Researcher: The target is a tRNA methyltransferase from Vulcanibacillus modesticaldus, possibly just one domain of it.

Target sequence: MNSKLNPITRKFVNQRINTITPAELINLANQYHIPLSIEEAVNIIRILRKEKINIANKHQIMRLIKKIEKVVPPKTFKKIINLLKQF

Starting antibody Fv, numbered sequentially along each chain: VH: EVQLLESGGGLVQPGGSLRLSCAASGFTFSDTEMAWVRQAPGKGLEWVSRININGSYTHYADSVKGRFTISRDNSKNTLYLQMNSLRAEDTAVYYCAGEELDDGDDYLNLGTGAFDHWGQGTLVTVSS VL: DIQMTQSPSSLSASVGDRVTITCRASQSISTLLAWYQQKPGKAPKLLIYKASTLQTGVPSRFSGSGSGTEFSLTISGLQPDDFATYYCQQTLNEPYTFGQGTKVEIK

This is the structural model for those sequences.
Amino acid sequence: MNSKLNPITRKFVNQRINTITPAELINLANQYHIPLSIEEAVNIIRILRKEKINIANKHQIMRLIKKIEKVVPPKTFKKIINLLKQF
Amino acid sequence: EVQLLESGGGLVQPGGSLRLSCAASGFTFSDTEMAWVRQAPGKGLEWVSRININGSYTHYADSVKGRFTISRDNSKNTLYLQMNSLRAEDTAVYYCAGEELDDGDDYLNLGTGAFDHWGQGTLVTVSS
Amino acid sequence: DIQMTQSPSSLSASVGDRVTITCRASQSISTLLAWYQQKPGKAPKLLIYKASTLQTGVPSRFSGSGSGTEFSLTISGLQPDDFATYYCQQTLNEPYTFGQGTKVEIK
């Protein structure tokens, strides 16, 4: 997913990131070959649920990424970052 | 000393409204995710609603969704539950609860989903 | 919603006994399970979170174990203060549902 987020797609992505469950995150991550444990997925979701997320807010996203780094293994985090660079 | 003190309970007719308040002290309220848990007389515990530290995220049990609104005022260290369209099955003691933070942490203040702070409860009776 | 089922519903025991209460989840919850004690007319008290982590101030005779769908609370050397109702709670997904409770009574 490279660069075309129209307003409707952005609204959908924002809704998903603000409502996604740990199980849904595990399934999504598996689709991208990033296996997450249940505990890792729960910790990520708990970080995401501390605030309402707008994917257009780059400062917010960078801050969230730094928090996620603390709850996943470094190898997993590297895979997450490499994936996020493609978007 | 951690204290949570609920108020606003009472007798109300079906279809009526009540607003519960929970005054907090002895801990950093603004860093604590809060919940309401209820217990019908002689019955078990039922999770009702949860709110994150700044109120941007809320979640409700299906039995109360659309009728109850959780909110907080961090400047007053107070949690609220607005209860509308009350039904007989809403009769319960309502507890204010605060989430335990994860001790194995990296200073992220993540909640555990478990409640280590509880108020004394306030009784809501919905009866004609 | 994740359903939590406790067993037994009640039990009778003597001071000094070892008692075990079980809790079964309708789906895997990893170790995301809490235990509470409640005495009549009082608010619940957190005993254990993350299946086996003892809350500060809780006596070491309480212990928790399990992962996935089956969990246990064990009280080793039951004391008079331990006669109460015990609840498990899953903490994976909202609603953070509770078990129906297990009443521990004096024999």

Modeller: Every structure and effect on binding here is a computed estimate, and none is a measurement.

Researcher: Should I expect VH Y57Q + VH G113Y to leave binding intact, or change it?

Modeller: Change it, much for the worse, by the prediction. In the starting design, our reference, Y57 in CDR-H2 rests against target R49, and G113 in CDR-H3 grazes target R46. The variant has no reliable placement on the target. Losing an aromatic face against one arginine or crowding the other could each explain that.

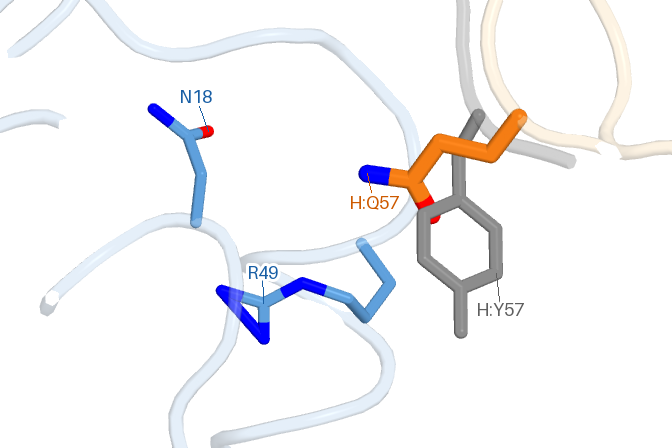
VH Y57Q near target N18 and R49, with the old side chain gray, the new one orange and target residues blue. Here and below, any dashes link polar atoms that lie close in one sampled model; some don't hold up in repeat predictions, and the text doesn't count them.

Researcher: If VH D106I + VL T91W were made, would binding suffer?

Modeller: Yes, predicted binding suffers badly. D106 in CDR-H3 only brushes target K70, while T91 in CDR-L3 hydrogen-bonds through its backbone to target R46. The variant's pose is uncertain. Tryptophan may be too large to leave that backbone in place, but isoleucine also removes a negative charge near a lysine.

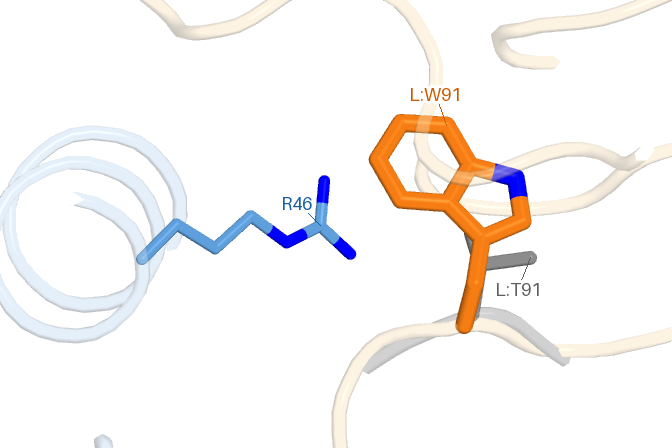
VL T91W beside target R46, with the variant laid onto the reference pose.

Researcher: Give me a call on VL S30R: keep, cut, or indifferent?

Modeller: Cut; modelled binding worsens sharply. S30 in CDR-L1 sits against target I38, and this edit alone leaves no dependable pose. Arginine might seem to suit nearby target E39, but I infer that the site favors a small residue.

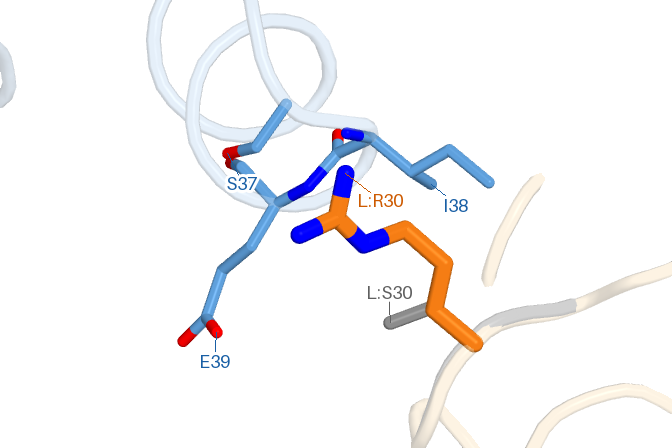
VL S30R near target S37, I38 and E39, overlaid on the reference pose.

Researcher: Does binding get worse or better with VH D106Y + VH T112K?

Modeller: Much worse, the prediction says. Both sit in CDR-H3, where D106 skims target K70 and the T112 backbone hydrogen-bonds to target R46. No convincing pose emerges. The pair removes an acid and adds a base, plausibly a poor match for this positive surface.

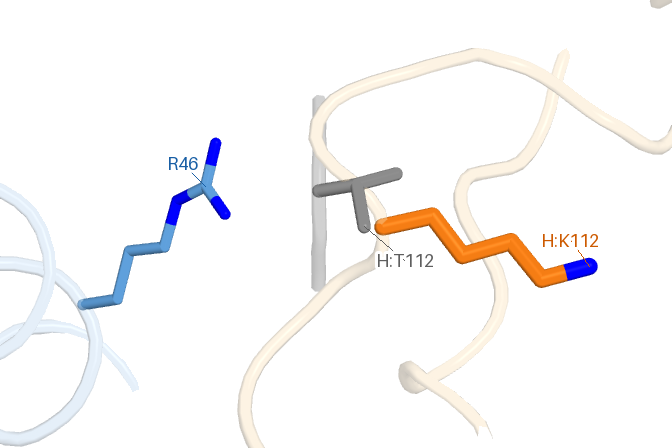
VH T112K beside target R46.

Researcher: Determine whether binding rises after VH E33D + VL Y96F.

Modeller: No, predicted binding falls. E33 in CDR-H1 forms a salt bridge with target K50, and Y96 in CDR-L3 lightly touches target R46. The variant cannot be placed with confidence. Aspartate keeps the charge with less reach, and phenylalanine drops a hydroxyl, so even conservative edits appear costly together.

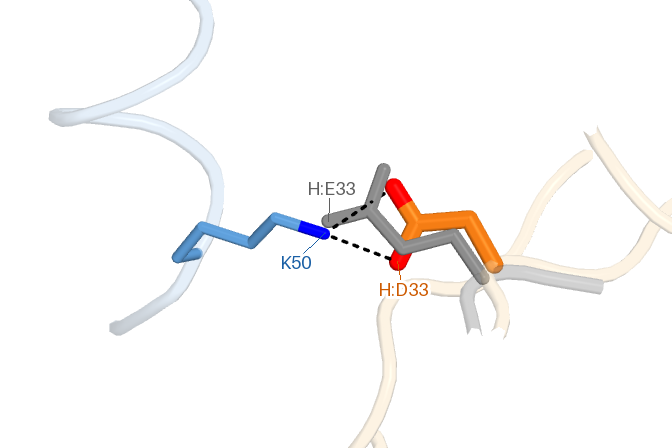
VH E33D beside target K50.

Researcher: Is VH N52W + VH S56Q likely to harm binding?

Modeller: Yes, it is predicted to be very harmful. These CDR-H2 residues hydrogen-bond to the target's backbone, N52 at R49 and S56 at K52. With both enlarged, the pose becomes unreliable. Short polar side chains probably let the loop approach that backbone closely.

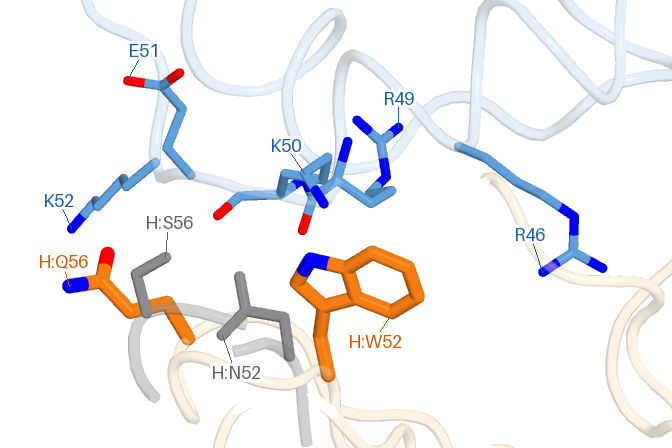
VH N52W + VH S56Q near target R46, R49, K50, E51 and K52.

Researcher: Should I expect VH G111Q + VL S30W to preserve binding, or change it?

Modeller: Expect a large change for the worse, with no trustworthy pose. The G111 backbone in CDR-H3 hydrogen-bonds to target R46, and glycine may permit a shape that glutamine resists. Tryptophan also puts bulk against target I38, where arginine already fares poorly. Either could be responsible.

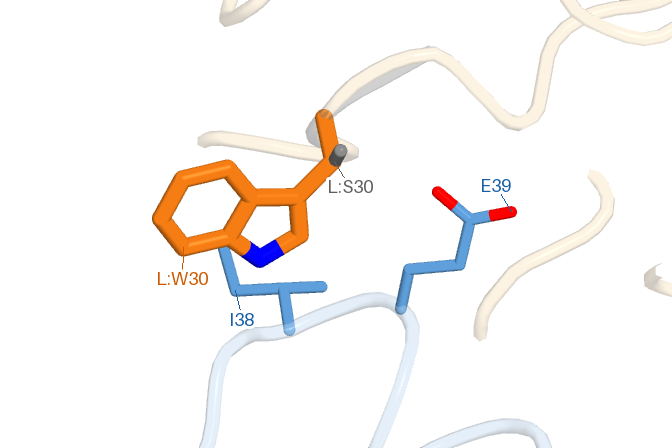
VL S30W near target I38 and E39, overlaid on the reference pose.

Researcher: If VH E33D + VH G113K were made, would binding suffer?

Modeller: Yes, heavily in the prediction, and the placement is again unresolved. The acid that pairs with target K50 is shortened, while lysine replaces a glycine next to target R46, inviting crowding and repulsion. Neither edit appears alone, so I cannot divide the blame.

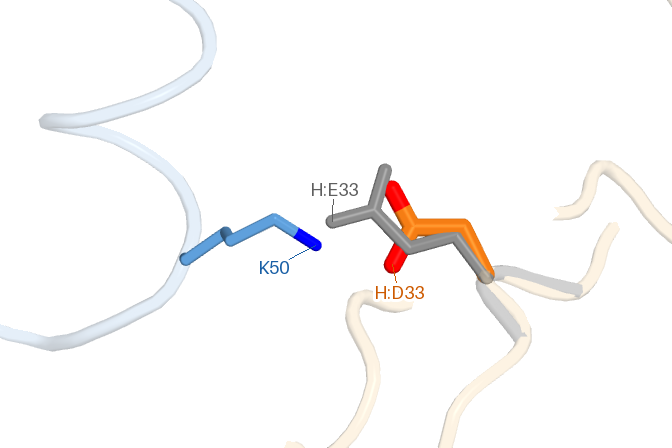
VH E33D beside target K50, with the variant laid onto the reference pose.

Researcher: Your call on VH H59Y + VH Y107D: keep, cut, or indifferent?

Modeller: Keep; predicted binding improves, and this becomes the reference. Neither original residue has a steady target contact. Now Y59 in CDR-H2 brushes target R49, and D107 in CDR-H3 just reaches target K67 and K70, where a negative charge makes sense. VH Y57 gains hydrogen bonds to target N18 and R49, while VH L110 loses its packing with target I47. The credit belongs to the pair.

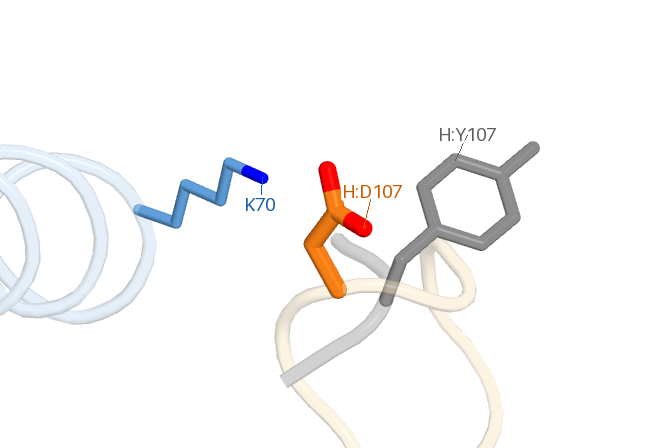
VH Y107D beside target K70, with the old binder laid onto the new pose.

Researcher: Does binding get worse or better with VH Y59P?

Modeller: Better, as modelled, so this is the new reference. Proline gives up the light touch on target R49, and VH Y57 loses its new hydrogen bonds. Elsewhere, VL S30 gains a hydrogen bond to target E39, and VL L92 settles against target P22. Proline has no steady target contact itself, so the benefit is presumably indirect, perhaps a shift in how the Fv sits.

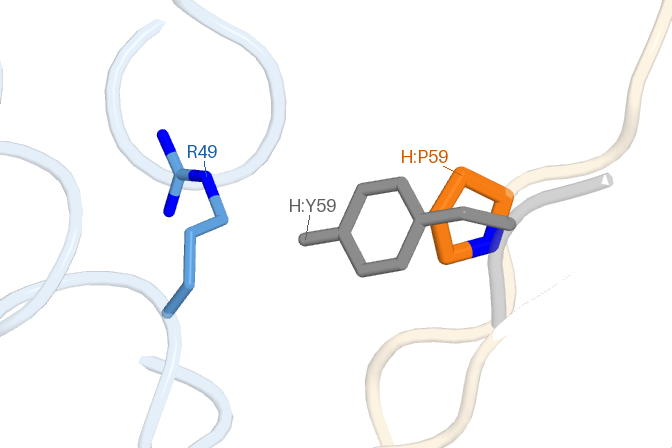
VH Y59P near target R49.

Researcher: Determine whether binding rises after VH S56L.

Modeller: No, computed binding falls steeply. In this reference, S56 only grazes target E51 and K52. Leucine packs against that lysine and the VH T112 backbone regains its hydrogen bond to target R46, but VL L92 loses contact with target V42. Those contacts hardly explain so large a drop, though extra bulk here may disturb the fit.

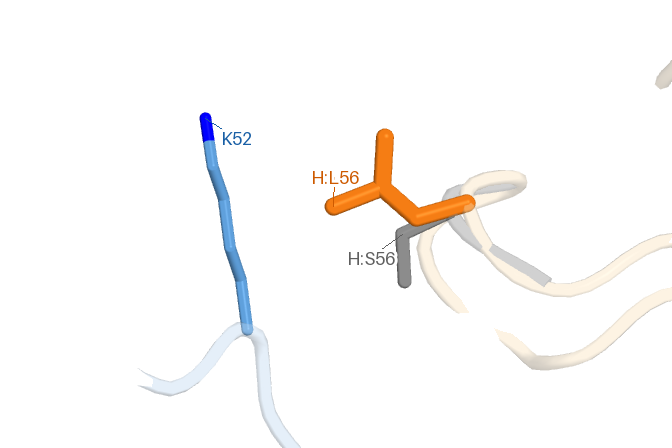
VH S56L beside target K52, with the old binder laid onto the new pose.

Researcher: Is VH D102K + VL L92F likely to harm binding?

Modeller: No, it is predicted to help, and it becomes the reference. L92 in CDR-L3 packs against target P22, I38 and V42, and phenylalanine extends that hydrophobic contact to target A23 and I26. VL N93 gains hydrogen bonds to target T21 and the A23 backbone, and VH T112 recovers its bond to target R46.

In CDR-H3, D102 has no steady contact, whereas K102 sits near the like charge of target K50, and VH E33 loses its salt bridge to that lysine. I suspect the ring's packing outweighs an electrostatic cost, but no variant separates the edits.

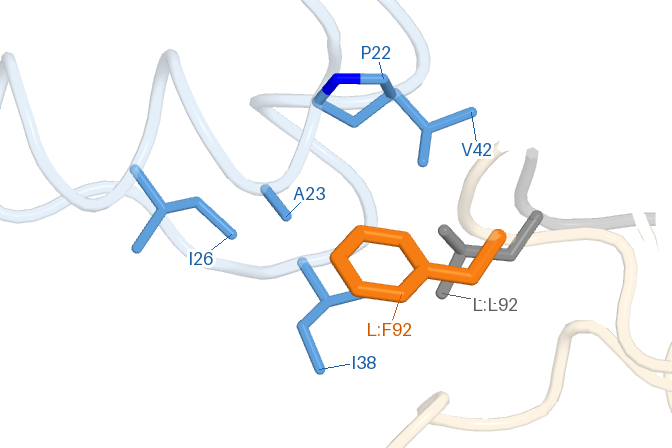
VL L92F among target P22, A23, I26, I38 and V42.

Researcher: Should I expect VH N52E + VL N93K to leave binding intact, or change it?

Modeller: The prediction is a large change for the worse. E52 packs against target R49 and forms a salt bridge with target K50, but gives up the hydrogen bond to the R49 backbone. VL K93 merely brushes target A23, losing the asparagine's hydrogen bonds, and VL F92 slips off target I26. The new charge pair apparently cannot repay those losses.

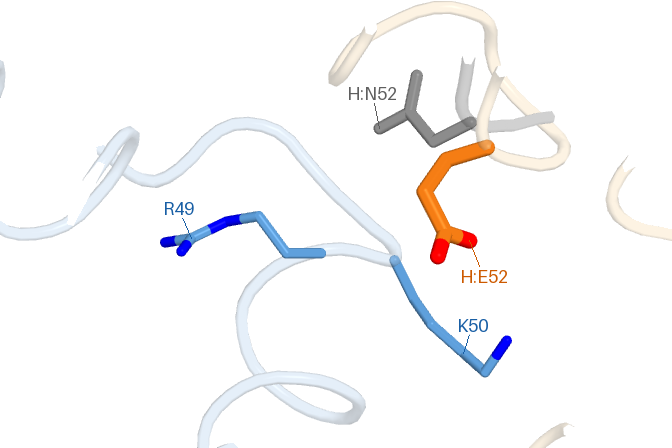
VH N52E beside target R49 and K50.

Researcher: If VH N109F + VH T112G were made, would binding suffer?

Modeller: Yes, predicted binding suffers severely, and no credible pose remains. Both CDR-H3 residues hydrogen-bond through their backbones, N109 to target K50 and T112 to target R46. The replacements still have those atoms, but a bulky ring and a flexible glycine may change the loop shape that positions them.

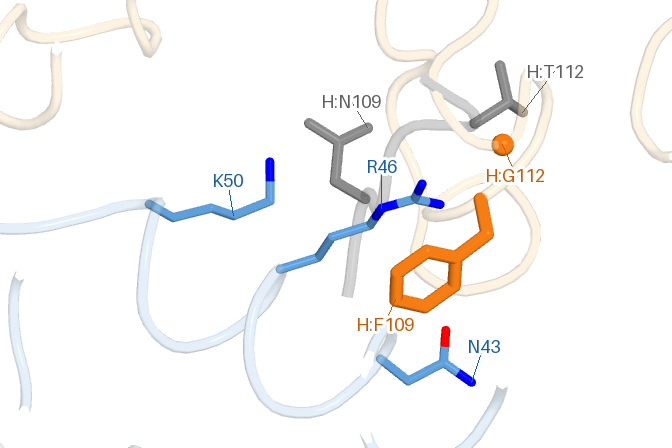
VH N109F + VH T112G near target N43, R46 and K50, overlaid on the reference pose.

Researcher: Keep, cut, or indifferent on VL S30G?

Modeller: Indifferent; modelled binding is about flat, and the reference stays. Serine packs against target I38 and hydrogen-bonds to target E39, while glycine only skims both. That bond looks dispensable. Given the arginine and tryptophan variants, staying small seems to matter more.

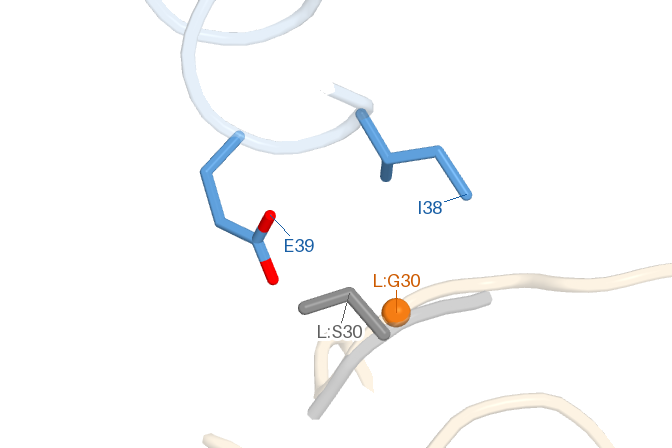
VL S30G near target I38 and E39.

Researcher: Which design comes out best overall?

Modeller: The one carrying VH H59P + VH D102K + VH Y107D + VL L92F. Its predicted binding is far better than the starting design's, and its modelled interface is confident.

Its sequence is: VH: EVQLLESGGGLVQPGGSLRLSCAASGFTFSDTEMAWVRQAPGKGLEWVSRININGSYTPYADSVKGRFTISRDNSKNTLYLQMNSLRAEDTAVYYCAGEELKDGDDDLNLGTGAFDHWGQGTLVTVSS VL: DIQMTQSPSSLSASVGDRVTITCRASQSISTLLAWYQQKPGKAPKLLIYKASTLQTGVPSRFSGSGSGTEFSLTISGLQPDDFATYYCQQTFNEPYTFGQGTKVEIK

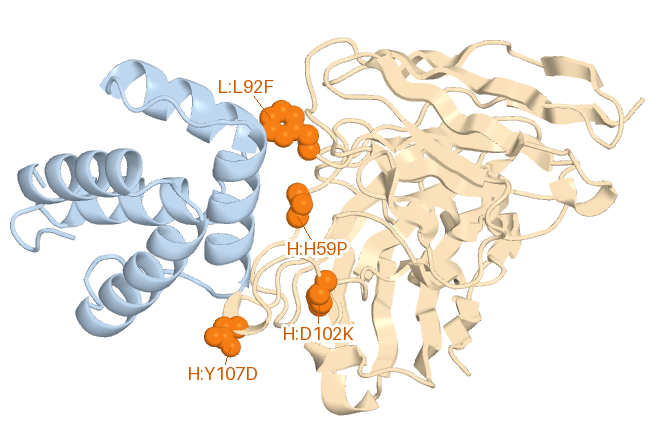
The whole final complex, with the target pale blue, the binder pale orange and side chains that differ from the start as orange spheres.

Researcher: What does this target want from a binder?

Modeller: The predictions favor a CDR-H3 shaped to fit its basic helical surface. The backbones of VH G111, VH T112 and VL T91 hydrogen-bond to target R46, and that of VH N109 to target K50. VH L110 supplies hydrophobic packing against target N43, R46 and I47, and VH L108 against target K67 and K70. An acid suits VH 107, which forms a salt bridge with target K70 in this design.

Around target R49 and K52, they favor asparagine at VH 52, an aromatic at VH 57 and a small polar residue at VH 56. Proline at VH 59 seems to help indirectly.

On the light chain, they favor an aromatic at VL 92 for the target's hydrophobic patch from P22 to I26, I38 and V42, with VL L32 also against target V42. Asparagine at VL 93 and threonine at VL 31 provide hydrogen bonds to target T21 and E39, respectively.

They disfavor bulk at VL 30 and VH 56 and, less certainly because those edits come in pairs, replacing the CDR-H3 glycines or the residues whose backbones meet target R46 and K50. An added salt bridge or packing contact is no guarantee of better predicted binding if the surrounding fit is lost.